# Substitutions in a nanobody designed against a bacterial ferritin-like protein

The target was a bacterial ferritin-like domain-containing protein.

Target sequence: MNNSSLSLQDLFLDGLADIYYAENQLVRALPKMAKAANNEDLKKGFQSHLKETEGHVKKVEKIFGIFGEKAKAKKCHAIVGLLAEADEMASENKGETTLDAALIAAAQKVEHYEIGTYGTLHEWAILLENESAADLLQTILDEERAANDALTDLAKSGCNAAATEWAEDDHSDRLRSNKSNRGRCVRMST

Starting nanobody, numbered sequentially along the chain: QVQLVESGGGLVQSGDSLRLSCTASGRILEYLSVGWYRQAPGKRRELVADISTSGSAKYADSVKGRFTISRDNTKDTVYLQMNSLKPEDTAVYYCNARMPILDDNYWGKGTQVTVSS

Co-folded model of the target and the binder:
Amino acid sequence: MNNSSLSLQDLFLDGLADIYYAENQLVRALPKMAKAANNEDLKKGFQSHLKETEGHVKKVEKIFGIFGEKAKAKKCHAIVGLLAEADEMASENKGETTLDAALIAAAQKVEHYEIGTYGTLHEWAILLENESAADLLQTILDEERAANDALTDLAKSGCNAAATEWAEDDHSDRLRSNKSNRGRCVRMST
Amino acid sequence: QVQLVESGGGLVQSGDSLRLSCTASGRILEYLSVGWYRQAPGKRRELVADISTSGSAKYADSVKGRFTISRDNTKDTVYLQMNSLKPEDTAVYYCNARMPILDDNYWGKGTQVTVSS
Repeated sequence: MNNSSLSLQDLFLDGLADIYYAENQLVRALPKMAKAANNEDLKKGFQSHLKETEGHVKKVEKIFGIFGEKAKAKKCHAIVGLLAEADEMASENKGETTLDAALIAAAQKVEHYEIGTYGTLHEWAILLENESAADLLQTILDEERAANDALTDLAKSGCNAAATEWAEDDHSDRLRSNKSNRGRCVRMST
Repeated sequence: QVQLVESGGGLVQSGDSLRLSCTASGRILEYLSVGWYRQAPGKRRELVADISTSGSAKYADSVKGRFTISRDNTKDTVYLQMNSLKPEDTAVYYCNARMPILDDNYWGKGTQVTVSS
């Protein structure tokens, strides 16, 4: 039957197709982010989140099945834009002390997009009275919140502070024209 | 699957101008860094100009001041304006679009530019 109006279920399934696309793009991006990162805990964080993200793809496919639909991807312009910005930040900061801070910033933009999206889908699943879909969406949402919290912890534990070293040492490099003093030039401030 | 199509090549005289266009299926170029490369017979393919997603442009020294790369995201198109063409600009020109974070790297089939003296 043709329907000229959009139901809440139509909106939900459209949003699900959008985030399905986004999760698949993140599966492709996370290995590259892990490879680019300098800090070992940040690398491990991206690798661990890759496994979670692969799980999210499967859970989203299961939600489509709960609604009697085949999983379908719809191009998510938001994720493509966020990843294009991430790519540009990584390229611009390559070889700089700012790289890990830039990667965390880009990753947290993605996590907040996902938290907002999954929070919305979760509320719509509740309104559609679909407890099975709501439970799966809550599980994904909790994992995205935890991933964002882990990124905040990494930023505060040193990745952002490392990015300030060149700004604080810029003047001193001009005073050491004769010898390399790597220990003094890369010394972390307290 | 992304398909890149170059257009605007041809035969021109030294001193003339040409404008090359690169378009993509799927309206995706606005999210990709795009470069123009060229390859003359018997030579390696070389970067001519590159434009980031934010519009920042870079040029090979051999074309600075003569060539301009630009993008029109409303048309999903990247242009190479080639002014003051010289015989040494004769080559097949290729469009390359990429987003390394996704391991996306696409090449067009090329368009011939021939500059007679």

All structures and effects on binding described here came from computation, with none measured in an experiment.

## Trial 1: M99R

M99R came out behind the starting design in the prediction. The nanobody's Met99, in CDR3, had rested against the target's Leu83, Ala84 and Asp87, and with arginine there the complex could not be modelled reliably. Arginine might have paired with Asp87, but this largely nonpolar helical surface probably suited an uncharged side chain better.

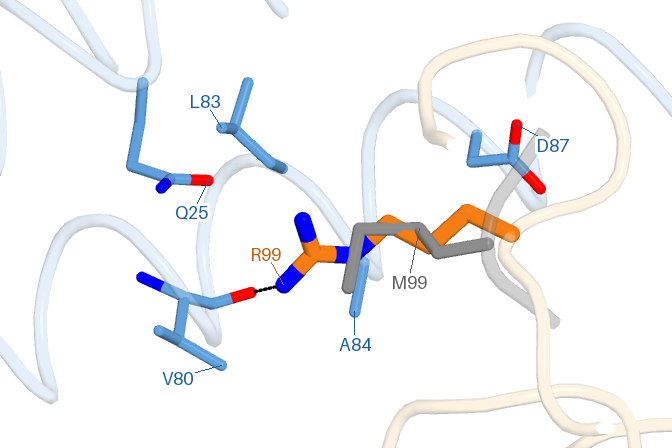
M99R near target Gln25, Val80, Leu83, Ala84 and Asp87, with the old side chain gray, the new one orange and target residues blue. The close-ups each come from a single predicted structure, whose polar contacts are dashed; the text counts only contacts that most of the models share.

## Trial 2: P100K

The prediction put P100K ahead, and it became the working design. Pro100 in CDR3 had only grazed the target's Lys32 and Asp87, whereas Lys100 formed a backbone hydrogen bond to Asp87. Elsewhere, the nanobody's Tyr31 gained contact with target Ala84, and its Ser52 gained a hydrogen bond to target Glu88.

Proline lacks a backbone NH, so replacing it makes a donor available. That may have mattered more than the added charge, which sat close to the target's similarly charged Lys94.

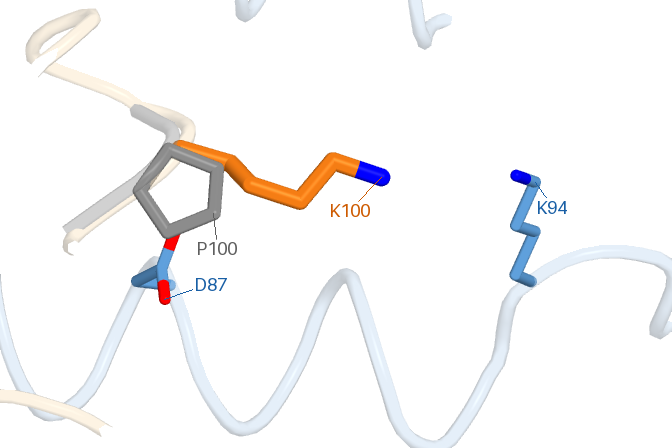
P100K with target Asp87 and Lys94.

## Trial 3: L102F

With L102F, the nanobody fell far behind the working design in the prediction. Leu102 in CDR3 had nestled among the target's Gln25, Arg28, Ala29 and Leu83, its backbone hydrogen-bonded to Arg28. The phenylalanine variant had no dependable bound arrangement. Both residues are hydrophobic, so a rigid, flat ring was perhaps the wrong shape for this space.

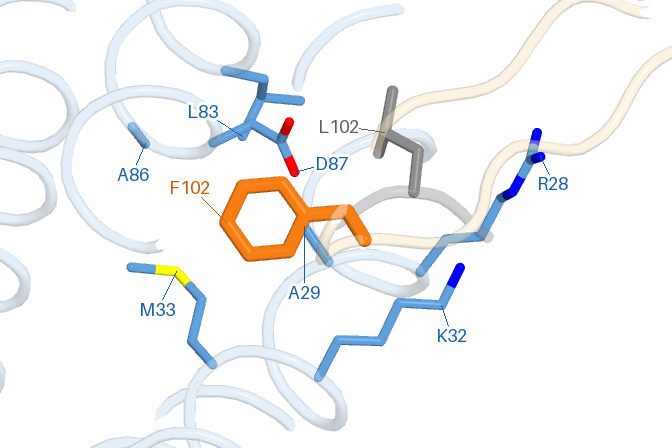
L102F among target Arg28, Ala29, Lys32, Met33, Leu83, Ala86 and Asp87.

## Trial 4: M99I

M99I came out far behind in the prediction. Methionine's contacts with target Leu83, Ala84 and Asp87 gave way to a complex too uncertain to interpret. Isoleucine is nonpolar but branches close to the backbone. Taken with M99R, this suggested that the site favored a side chain that was slender and flexible as well as uncharged.

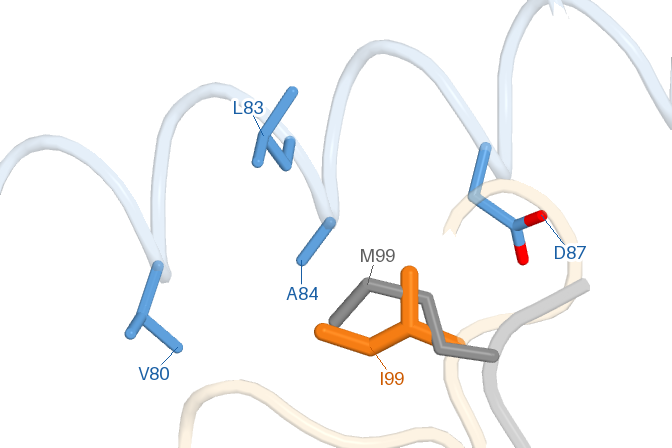
M99I beside target Val80, Leu83, Ala84 and Asp87.

## Trial 5: S56N

S56N finished about level with the working design in the prediction and was not kept. Ser56 in CDR2 had made no lasting contact, while the longer asparagine reached the target's Glu92 with a hydrogen bond. An exposed hydrogen bond often just replaces one to water, which could explain the lack of benefit.

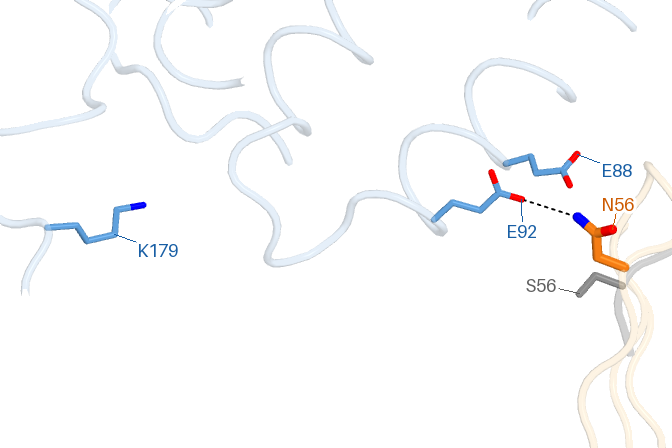
S56N with target Glu88, Glu92 and Lys179.

## Trial 6: I101V

I101V left the nanobody behind in the prediction. Ile101 in CDR3 had lain against the target's Ala29, Met33, Ala86 and Asp87. Valine, a carbon shorter, retained Ala29 and Asp87, including the backbone hydrogen bond to the latter, but traded Met33 and Ala86 for Leu83. It probably filled this mostly nonpolar space less completely.

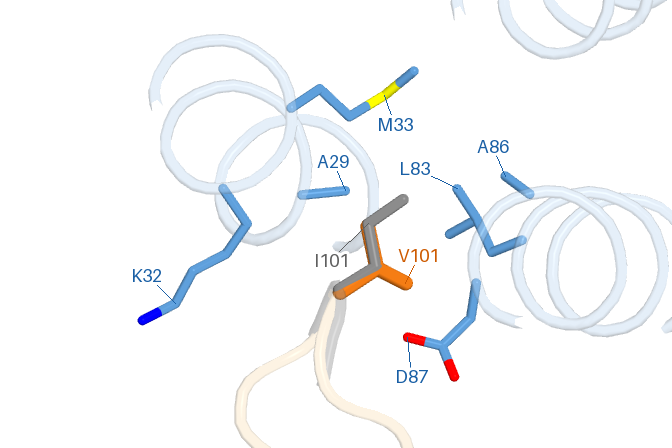
I101V among target Ala29, Lys32, Met33, Leu83, Ala86 and Asp87.

## Trial 7: L102W

The prediction placed L102W far behind. Where leucine had fitted between target Gln25, Arg28, Ala29 and Leu83, tryptophan left the nanobody without a credible placement. As with phenylalanine, the likely difficulty was fitting an aromatic side chain into a space suited to leucine.

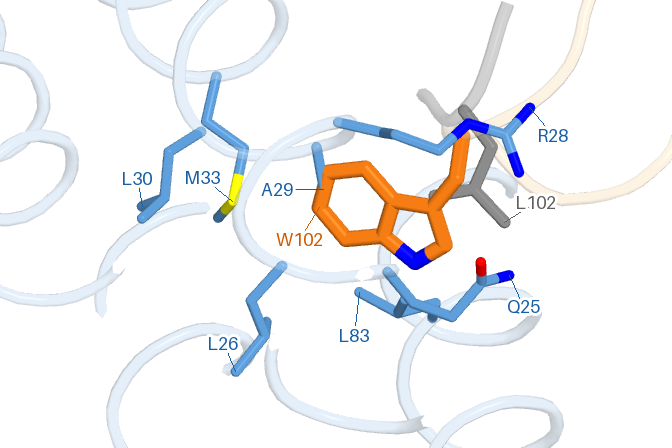
L102W, laid onto the earlier design's pose, with target Gln25, Leu26, Arg28, Ala29, Leu30, Met33 and Leu83.

## Trial 8: S52D

For S52D, the predicted result was far behind the working design. Ser52 in CDR2 had hydrogen-bonded to the target's Glu88, but aspartate made no persistent contact. The nanobody's Thr53 and Ser54 also lost their bonds to Glu88, although its Gly26 gained a backbone hydrogen bond to target Lys75. Replacing a hydroxyl donor with a negative charge plausibly pushed this part of the loop away from the glutamate.

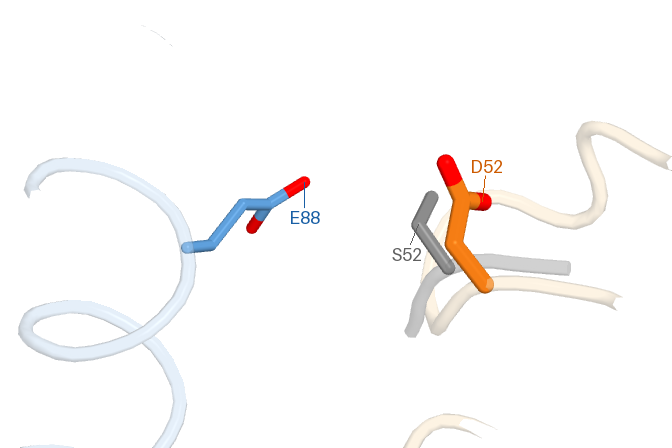
S52D with target Glu88.

## Trial 9: L102K

L102K came out far behind in the prediction. Leucine's packing and backbone bond around target Arg28 could not be compared with new contacts, because the variant's position on the target was unclear. Lysine would have brought a positive charge near Arg28 and the nonpolar Ala29 and Leu83. Together with the aromatic substitutions, this pointed to a need for a compact, aliphatic side chain.

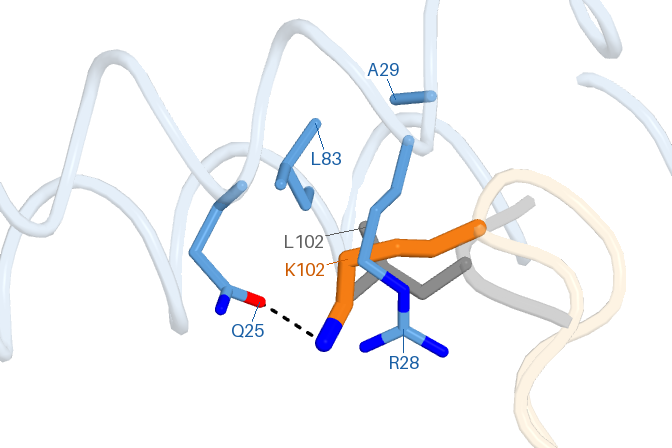
L102K near target Gln25, Arg28, Ala29 and Leu83.

## Trial 10: D104E

D104E made little difference in the prediction, so the working design kept aspartate. Asp104 in CDR3 had formed a salt bridge with the target's Arg28. Glutamate preserved it and also lay against the arginine, suggesting that either length served to deliver the negative charge.

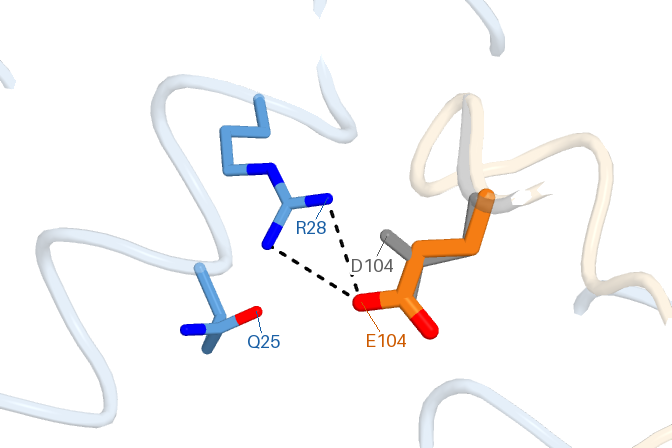
D104E with target Gln25 and Arg28.

## Trial 11: R27F

R27F trailed the working design in the prediction. Arg27 in CDR1 had only brushed the target's Lys75, and phenylalanine made no consistent contact. So small a change in contacts did not explain the outcome.

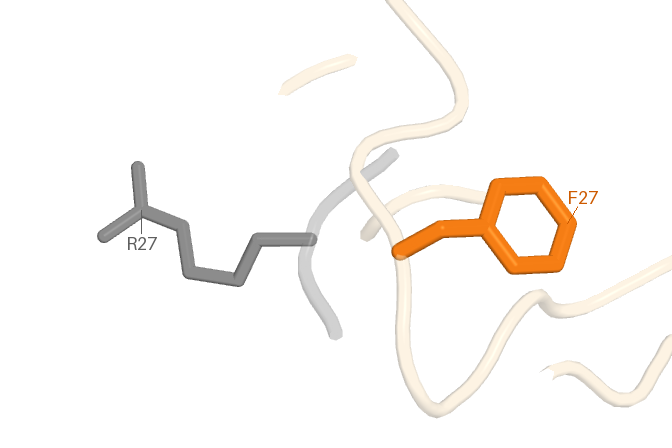
R27F, with no target residue close enough to be drawn.

## Trial 12: S54D

S54D put the nanobody far behind in the prediction. Ser54 in CDR2 had hydrogen-bonded to target Glu88, whereas aspartate placed a negative charge near both Glu88 and Glu92. The nanobody's Ser52 lost its bond to Glu88 too, and the backbone bond from its Gly26 to target Lys75 appeared again. As with S52D, repulsion from the acidic helix was a likely cause.

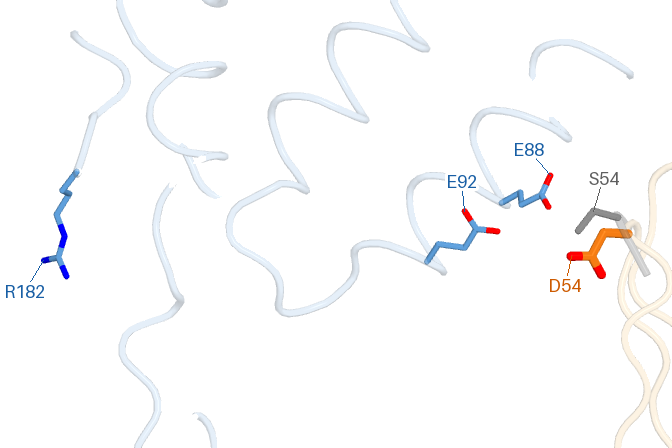
S54D with target Glu88, Glu92 and Arg182.

## Trial 13: S54T

In the prediction, S54T came out behind. Threonine retained a hydroxyl, yet only skimmed the target's Glu88, to which serine had hydrogen-bonded. Its extra methyl group may have hindered the hydroxyl's approach. The larger setback with aspartate fitted the same reading, that this position needed a small, well-aimed donor.

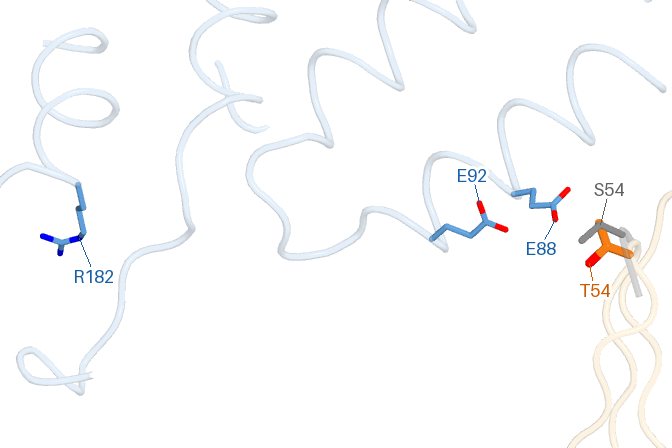
S54T with target Glu88, Glu92 and Arg182.

## Trial 14: D103K

The D103K variant landed behind in the prediction. Asp103 in CDR3 had rested against the target's Lys32 and formed a salt bridge with it. Lysine stayed in contact but could not make that bridge, and the lost attraction probably accounted for the decline.

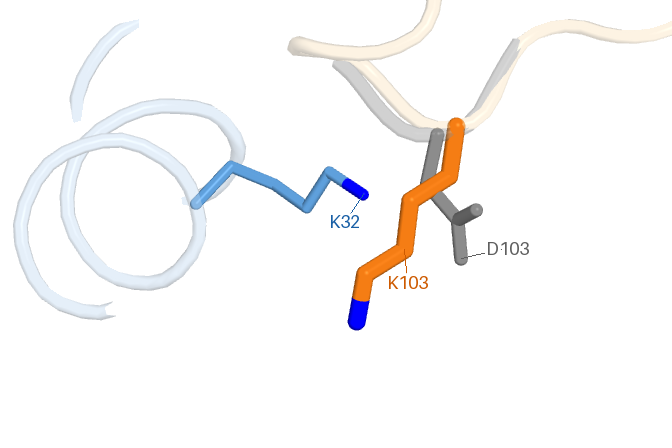
D103K with target Lys32.

## Trial 15: T53Q

T53Q came out ahead in the prediction and joined P100K in the working design. Thr53 in CDR2 had hydrogen-bonded to target Glu88. Glutamine instead lay along Glu88 and hydrogen-bonded to Asp87. The nanobody's Ser52 also settled against Glu88, and its Ser54 added a backbone hydrogen bond to that residue. The longer, neutral amide seemed to engage another carboxylate while letting its neighbors sit more snugly.

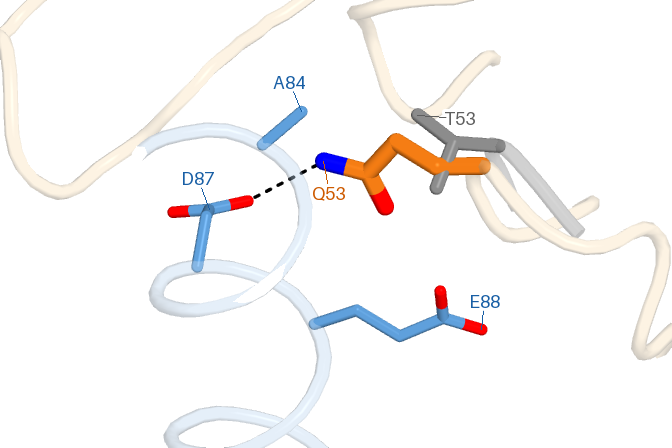
T53Q with target Ala84, Asp87 and Glu88.

## The final design

The best design, P100K/T53Q, came out far ahead of the starting nanobody in the prediction, although its interface was modelled with only moderate confidence.

Final sequence: QVQLVESGGGLVQSGDSLRLSCTASGRILEYLSVGWYRQAPGKRRELVADISQSGSAKYADSVKGRFTISRDNTKDTVYLQMNSLKPEDTAVYYCNARMKILDDNYWGKGTQVTVSS

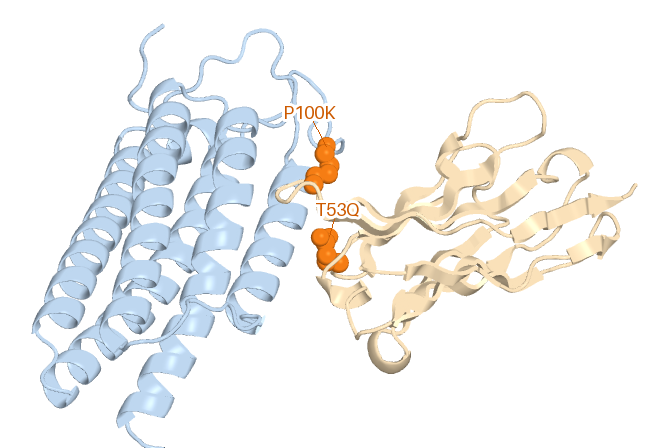
The whole final complex, with the target pale blue, the nanobody pale orange and side chains that differ from the start as orange spheres.

## What this target wants from a binder

On the target's nonpolar helical surface, the predictions favored closely fitting side chains in CDR3: flexible Met99 against Leu83 and Ala84, Ile101 against Ala86, and Leu102 against Arg28, Ala29 and Leu83. The nanobody's Tyr31 covered target Val80, Gly81 and Ala84, but was never varied.

Facing the target's acidic Asp87 and Glu88, they favored neutral donors in CDR2, namely Ser52, Gln53 and Ser54. The backbones of nanobody Lys100 and Ile101 also bonded to Asp87, though whether position 100 needed lysine in particular was untested. Facing the basic residues, the preference was for aspartate at 103 opposite target Lys32, and either aspartate or glutamate at 104 opposite target Arg28.

The predictions argued most strongly against aromatic or positively charged residues at nanobody position 102, isoleucine at 99, and negative charge at 52 or 54. Arginine at 99, valine at 101, threonine at 54, lysine at 103 and phenylalanine at 27 were also disfavored.